# Reading the binding surface of GemA

A histidine on one helix of the target, the regulatory protein GemA, lies against an alanine, a threonine and an aspartate of the starting three-helix minibinder.

Target sequence: MPRQAASHRNAELAQIHIAKTQLGMEDDAYRNILWTIGRVRSSKDLDWAGRKRVLDHMRACGWKPERKRDPAGTALADDAQSRKIRAIWLALHDAGVVRNASEQSLLAYVKRQTGVAALDWLKMDQASKVIEALKRWAARSGVMLES

Starting binder: DEEEEEEEFFEELINLFLDYIEIFDEEGVSRKEFEAMIKKIRRLASDSKFAGSKKIQKLKKAMEETFEDFFNNQ

Structure prediction before any mutation:
Amino acid sequence: MPRQAASHRNAELAQIHIAKTQLGMEDDAYRNILWTIGRVRSSKDLDWAGRKRVLDHMRACGWKPERKRDPAGTALADDAQSRKIRAIWLALHDAGVVRNASEQSLLAYVKRQTGVAALDWLKMDQASKVIEALKRWAARSGVMLES
Amino acid sequence: DEEEEEEEFFEELINLFLDYIEIFDEEGVSRKEFEAMIKKIRRLASDSKFAGSKKIQKLKKAMEETFEDFFNNQ
């Protein structure tokens, strides 16, 4: 088994748990699949061939995996990005560019920019785009921002 | 309607969770950092109007079991 099997293991195990959930499979049916198909009592004990057999079975049951191909920008925004968004919004409000500084007004702006209704749901890439859009707005309005 | 909103929310949580798995595998994120990522997803689920949903409860359990599989096989 190649040295990189551990990273494929993690992705495969995650897919197995997600497949169970997306199929609406009850715990008893899942444990039966682990035993009859994977020959284990717990998913952590599946070897490479066992994980492949279980995943193939999940697909045969109708599981249709759908995945994004670009993970680099997909993690949730960190606290620093969220704080920066709020700081620029407040600066625009203090300068009179934004009339309404409420959380609801900020979230409406963010939703228009990204389609995401809450800061806690922004991905890092989306948060970067919002930050850049706010910086451009501040620049157009002559608002000086702190770094 | 509310059933469609629940399904969209469920799928968004799944996509986010799988995205974090890929980041964990590719970027060498520590166990503590990965726990924080999972805890954030679980908080989003718990703070939603769908927190009592059977689907959402099962997803939260699946994320926990996945985390345990990552770190309890060694």

All structures and outcomes here are a model's predictions, plausible but untested by experiment. Each variant edits the incumbent, the best binder so far, and is compared with it.

## Around the target's His17 helix

Q: Is aspartate 25 to tyrosine, with threonine 66 to valine, favourable for binding?

A: No, it is predicted to be very unfavourable. Binder Asp25 hydrogen-bonds to target Asn10, and binder Thr66 meets target Ala14 and His17. The variant has no reliable placement, perhaps because these polar side chains are missed.

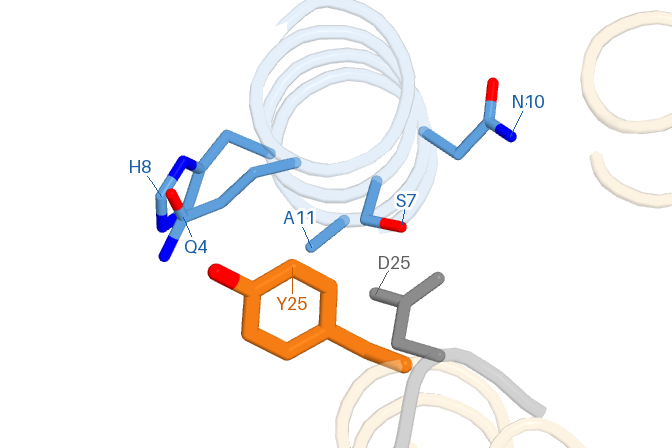
Aspartate 25 to tyrosine near target Ser7 and Asn10, with the old side chain gray, the new orange and target residues blue. Dashes in these pictures mark polar contacts in a single prediction; the text follows the consensus of the predictions, so the two can differ.

Q: What's the verdict on aspartate 19 to serine, lysine 40 to asparagine and alanine 62 to serine?

A: Unfavourable, with much weaker predicted binding. Binder Asp19 pairs with target Arg67, and binder Lys40 reaches target Ala77's backbone. Shorter replacements may miss both, though the model cannot settle on an arrangement.

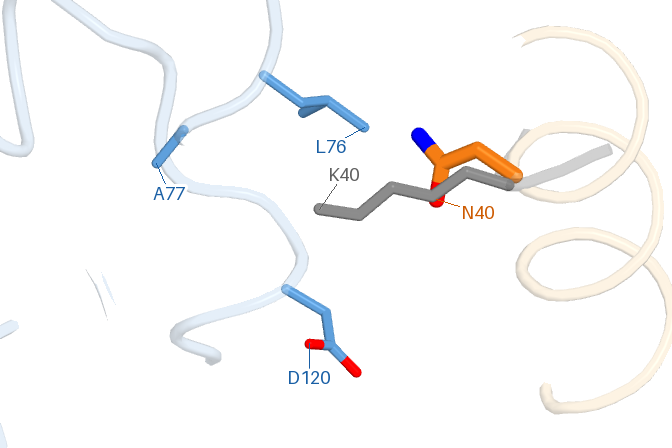
Lysine 40 to asparagine, overlaid on the incumbent's pose, near target Leu76 and Ala77.

Q: After alanine 62 to serine, aspartate 69 to tyrosine and asparagine 73 to serine, does binding go down?

A: Yes, sharply, in the prediction. Binder Asp69 hydrogen-bonds to target His17 and Ser43, and binder Asn73 to target Arg9. A bulky ring could disrupt this network, but the docking is too uncertain to tell.

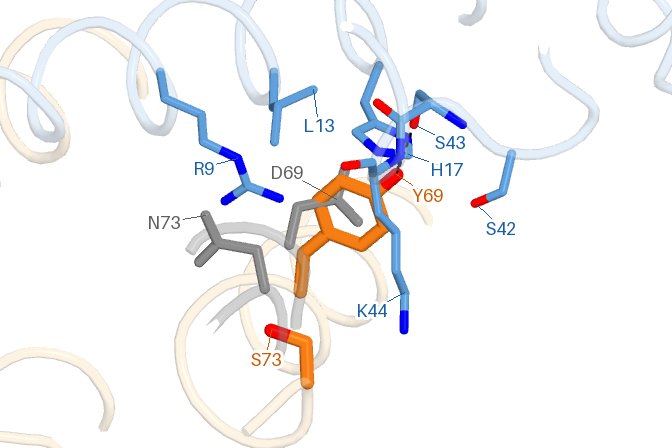
Aspartate 69 to tyrosine and asparagine 73 to serine, near target Arg9, His17 and Ser43.

Q: Are phenylalanine 10 to threonine, glutamate 26 to phenylalanine and lysine 40 to tryptophan expected to increase affinity?

A: No; a large decrease is expected, with no dependable complex. Threonine probably cannot cover target Thr21 and Gln22 as the binder's Phe10 ring does, and tryptophan lacks lysine's flexible reach.

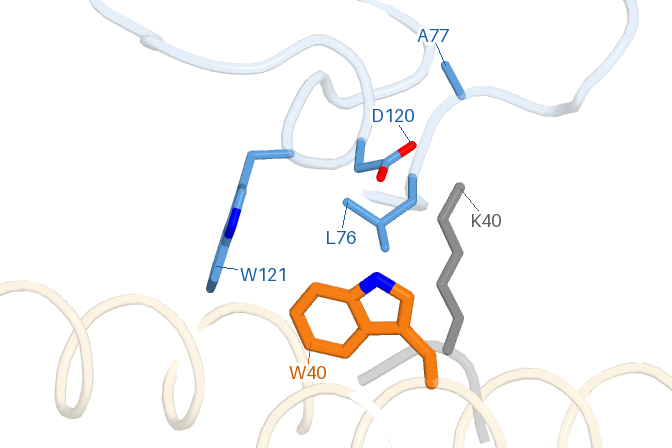
Lysine 40 to tryptophan, overlaid on the incumbent's pose, near target Leu76 and Trp121.

Q: Better, worse or tie: leucine 13 to isoleucine, glutamate 26 to isoleucine and aspartate 69 to proline?

A: Far worse, as modelled, and without a clear placement. Binder Leu13 normally touches target Trp121. Proline removes the binder's Asp69 carboxylate and may also distort helix 3.

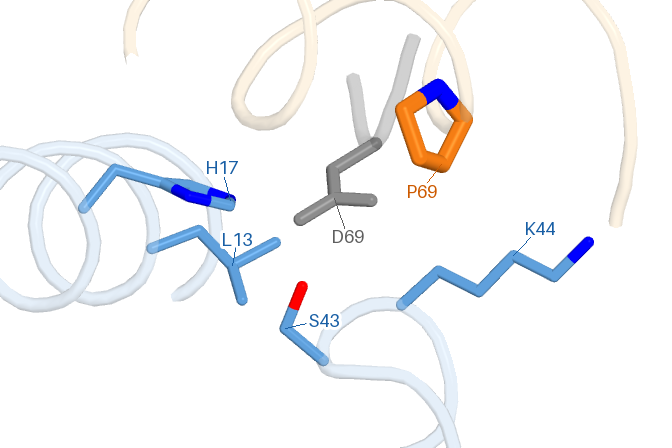
Aspartate 69 to proline, overlaid on the incumbent's pose, near target His17 and Ser43.

Q: Are lysine 55 to histidine, aspartate 69 to glutamine and phenylalanine 70 to glutamine favourable?

A: No, strongly unfavourable by prediction, with uncertain docking. Glutamine is longer than aspartate and uncharged, so it may fit poorly between target His17 and Ser43. The binder's ring beside target Asn10 also disappears.

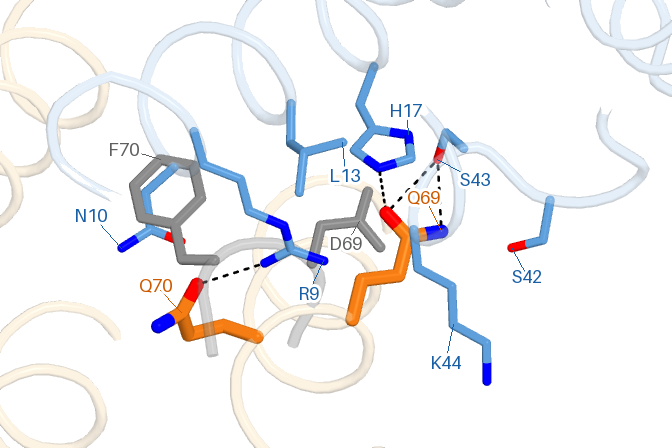
Aspartate 69 and phenylalanine 70 to glutamine, near target Asn10, His17 and Ser43.

## The Arg67 loop and neighbouring surface

Q: What's the verdict on glutamate 22 to valine with glutamate 65 to aspartate?

A: Neutral: predicted binding is about unchanged, and the incumbent stays. Binder position 22 loses its salt bridge to target Arg67, while binder Asp65 sits closer against target His17. The bridge may be dispensable, or the effects may cancel.

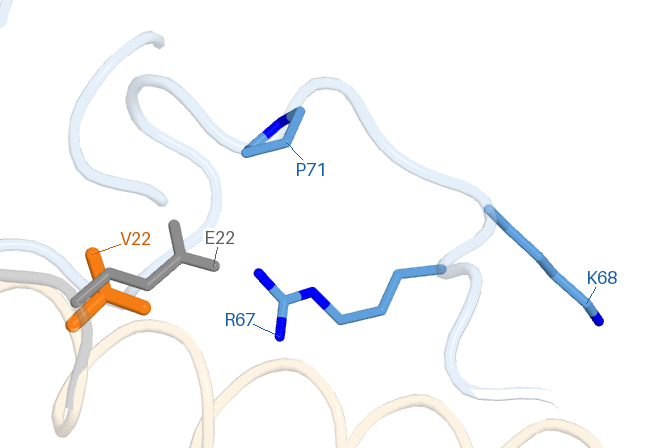
Glutamate 22 to valine, near target Arg67, Lys68 and Pro71.

Q: After isoleucine 21 to valine, lysine 40 to aspartate and leucine 59 to threonine, does binding go down?

A: Yes, the computed drop is large, and no convincing complex forms. Valine offers less surface to target Ala14, and aspartate shortens and reverses the charge of the side chain beside target Leu76. Either could contribute.

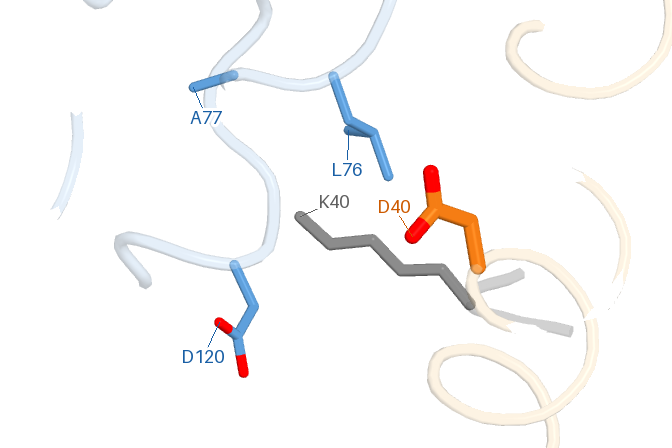
Lysine 40 to aspartate, overlaid on the incumbent's pose, near target Leu76 and Asp120.

Q: Is leucine 18 to tyrosine, with lysine 58 to serine, expected to increase affinity?

A: Yes, an increase is expected, and this becomes the incumbent. Binder Leu18 touched target Ile18 and Arg67; tyrosine leaves the arginine and spans Ala14, Gln15 and Ile18. Binder Ser58 only grazes target Thr21, so the ring's broader coverage is the likelier explanation.

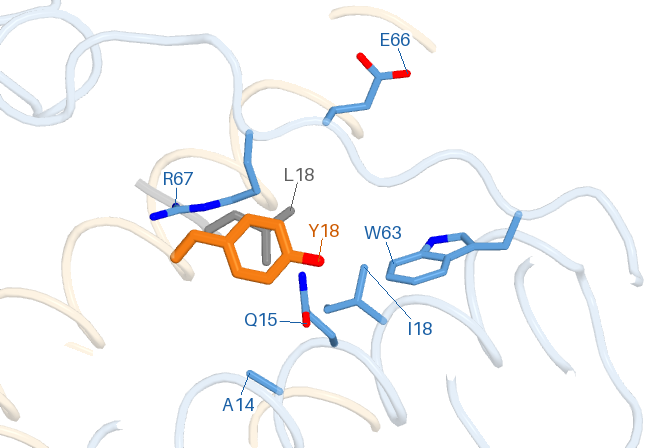
Leucine 18 to tyrosine, near target Ala14, Gln15 and Ile18.

Q: Better, worse or tie: phenylalanine 9 to tryptophan, aspartate 19 to threonine and isoleucine 21 to arginine?

A: Predicted far worse, with no trustworthy placement. Binder Asp19 now hydrogen-bonds to target Thr74, and binder Ile21 touches target Asn10. Threonine may lose that bond, while arginine may crowd the target's helix.

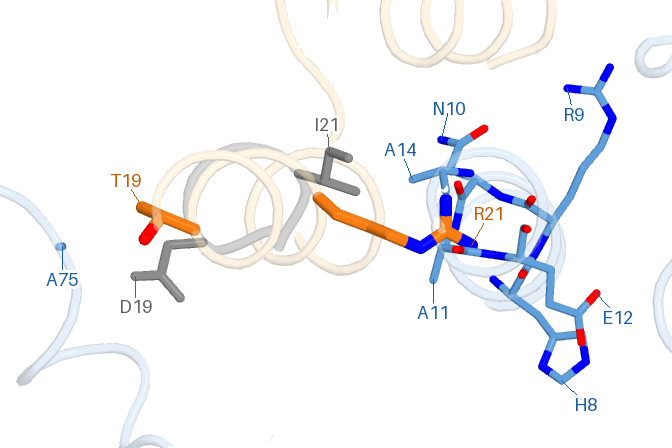
Isoleucine 21 to arginine and aspartate 19 to threonine, overlaid on the incumbent's pose, near target Asn10 and Ala75.

## The Trp121 patch and His17 face

Q: Are phenylalanine 24 to valine, leucine 44 to isoleucine and asparagine 72 to proline favourable?

A: No, the model finds them very unfavourable. Binder position 44 loses target Trp121, and binder Tyr18 loses target Ala14. Binder Glu65 gains a hydrogen bond to target His17, apparently too little to compensate.

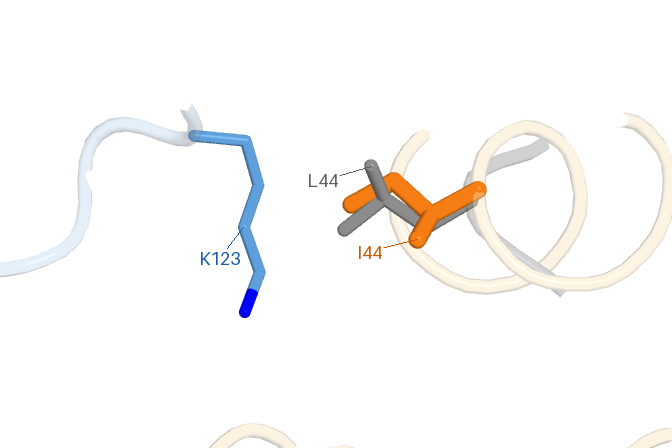
Leucine 44 to isoleucine near target Lys123, with the incumbent overlaid on the new pose.

Q: What's the verdict on leucine 16 to phenylalanine, aspartate 19 to glutamate and asparagine 72 to threonine?

A: Unfavourable, with far weaker computed binding. Binder Phe16 adds target Trp121 and Lys123 to its Leu76 contact. However, binder Glu19 lacks aspartate's bond to target Thr74, and binder Thr66 leaves target His17; these losses may outweigh the gain.

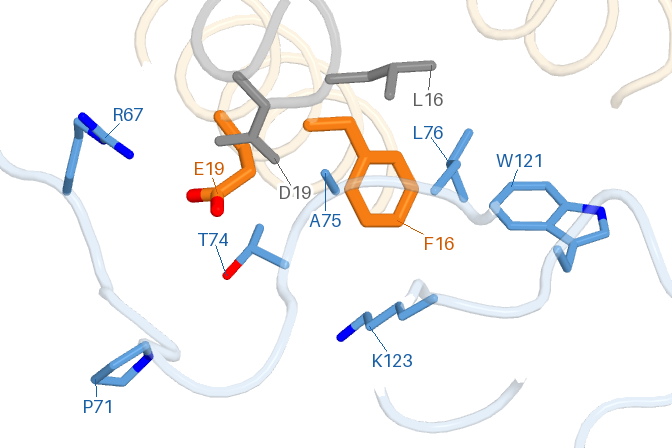
Aspartate 19 to glutamate and leucine 16 to phenylalanine, near target Thr74, Leu76 and Trp121.

Q: After phenylalanine 10 to methionine and alanine 62 to arginine, does binding go down?

A: Yes, steeply, as modelled. The binder moves, and its Met10 only skims target Thr21. Binder Arg62 hydrogen-bonds to target His17 but approaches target Lys20, which probably repels it.

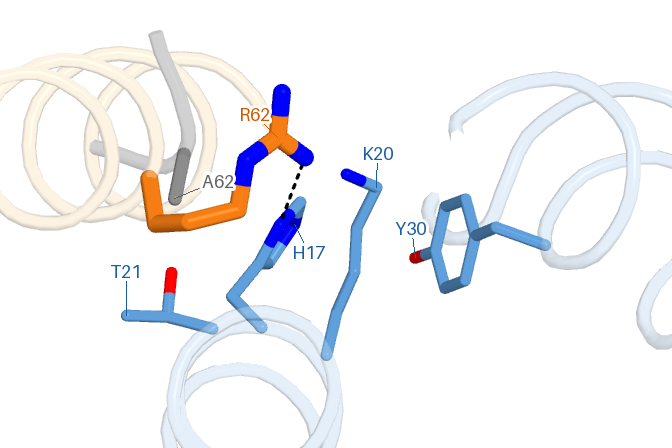
Alanine 62 to arginine, near target His17 and Lys20.

Q: Are leucine 16 to glutamate, phenylalanine 17 to glycine and phenylalanine 24 to leucine expected to increase affinity?

A: No; a large decrease is expected, and the docking is unreliable. The edits remove hydrophobic partners of target Leu76 and Ile18, and glycine may loosen binder helix 1.

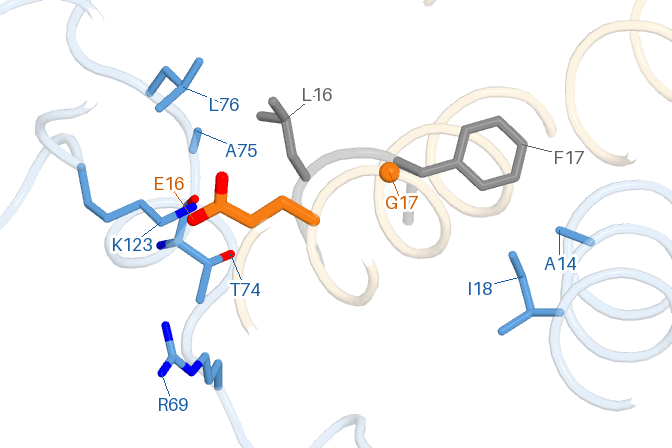
Leucine 16 to glutamate and phenylalanine 17 to glycine, overlaid on the incumbent's pose, near target Ile18 and Leu76.

Q: Better, worse or tie: phenylalanine 9 to alanine, glutamate 12 to arginine and glutamate 22 to histidine?

A: Much worse, by prediction. Alanine cannot reach target Trp121, and arginine breaks binder Glu12's salt bridge to target Lys123. Both plausibly contribute as the binder slips; its position 22 has no lasting contact either way.

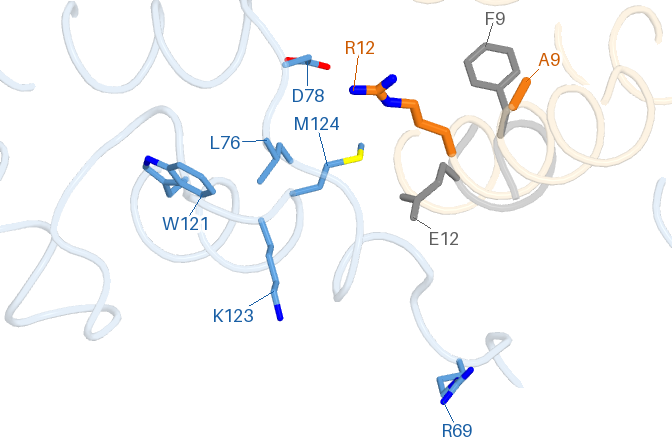
Glutamate 12 to arginine and phenylalanine 9 to alanine, near target Trp121 and Lys123.

## Between Asn10 and Lys84

Q: Are glutamate 27 to leucine, lysine 39 to asparagine and phenylalanine 70 to isoleucine favourable?

A: Yes, they are predicted favourable, and are carried forward. Binder Leu27 brushes target Lys84, while binder Ile70 keeps target Asn10 but releases Leu13. The binder resettles, its Phe17 and Ile21 gaining target Ala14, which may explain more than the edited residues' own contacts.

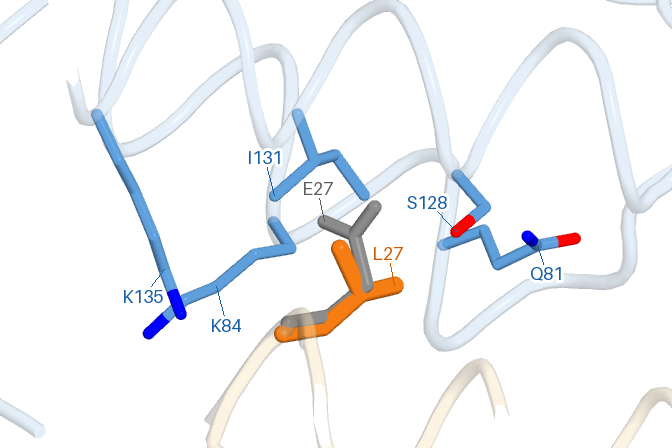
Glutamate 27 to leucine near target Lys84 and Ile131, with the previous incumbent overlaid on the new pose.

Q: What's the verdict on glutamate 33 to phenylalanine, lysine 55 to arginine and alanine 62 to aspartate?

A: Unfavourable, with much weaker modelled binding. Binder Glu33's salt bridge to target Arg83 is lost. Binder Asp62 pairs with target Lys20, but in a different docking arrangement, so complementary charge there seems insufficient.

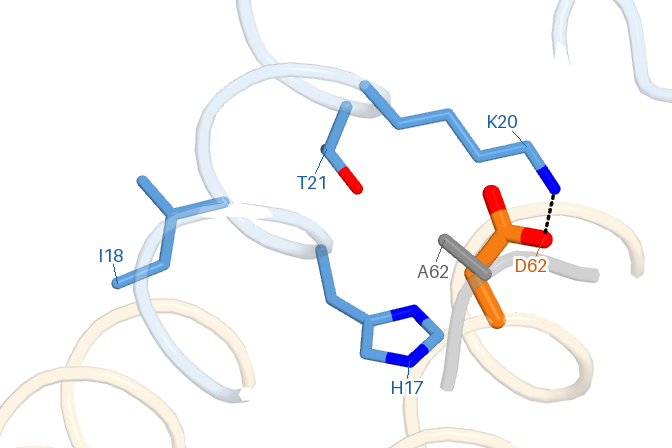
Alanine 62 to aspartate, near target His17 and Lys20.

Q: After glutamate 11 to tryptophan, threonine 66 to tyrosine and asparagine 72 to glutamine, does binding go down?

A: Yes, the predicted fall is large. All gain contacts, including a hydrogen bond from binder Tyr66 to target Asn10's backbone. Yet binder Ile21 loses target Ala11 and binder Glu65 loses target His17, suggesting that added bulk displaces the helices.

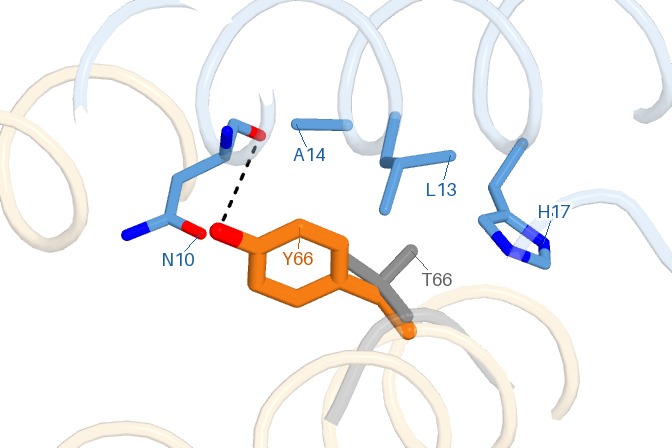
Threonine 66 to tyrosine near target Asn10 and His17, with the incumbent overlaid on the new pose.

Q: Are tyrosine 20 to alanine, glutamate 22 to aspartate and valine 29 to leucine expected to increase affinity?

A: Yes, a large increase is expected, and the edits are kept. Previously without steady contacts, binder position 22 now forms a salt bridge with target Lys68, and position 29 reaches target Lys84. Removing the tyrosine ring may allow this repositioning, though no edit is tested alone.

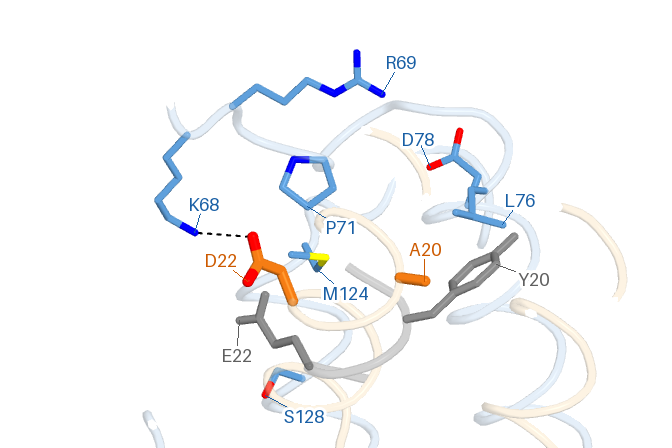
Glutamate 22 to aspartate and tyrosine 20 to alanine, near target Lys68, Pro71 and Leu76.

## What GemA wants from a binder

That last variant is the overall best, with a confidently modelled interface and far stronger predicted binding than the start.

Final binder: DEEEEEEEFFEELINLFYDAIDIFDELGLSRKEFEAMINKIRRLASDSKFAGSKKIQSLKKAMEETFEDIFNNQ

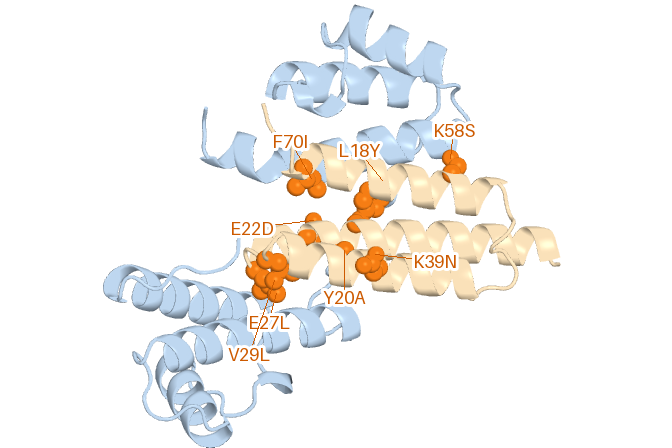
The final complex, with the target pale blue, the binder pale orange and changed side chains as orange spheres.

Because edits come in groups, individual preferences are inferences. The predictions favor hydrophobic or aromatic side chains at binder positions 10, 14, 17, 18 and 21, covering the target's helix from Asn10 to Gln22. Around target His17, they favor the binder's compact Ala62 and Thr66, with Asp69 hydrogen-bonding to that histidine and target Ser43.

Acidic binder residues 12, 19 and 22 suit target Lys68 and Arg69, and binder Glu33 and Lys40 pair with target Lys84 and Asp79. Binder Leu27 nestles among target Ala80, Met124 and Ile131, with binder Leu29 nearby and a small residue at binder position 20. Target Trp121 is no longer a partner.

The predictions argue against bulk at binder positions 62 and 66, against replacing its Asp19, Lys40 or Asp69, and against stripping the rings from its positions 10 and 17.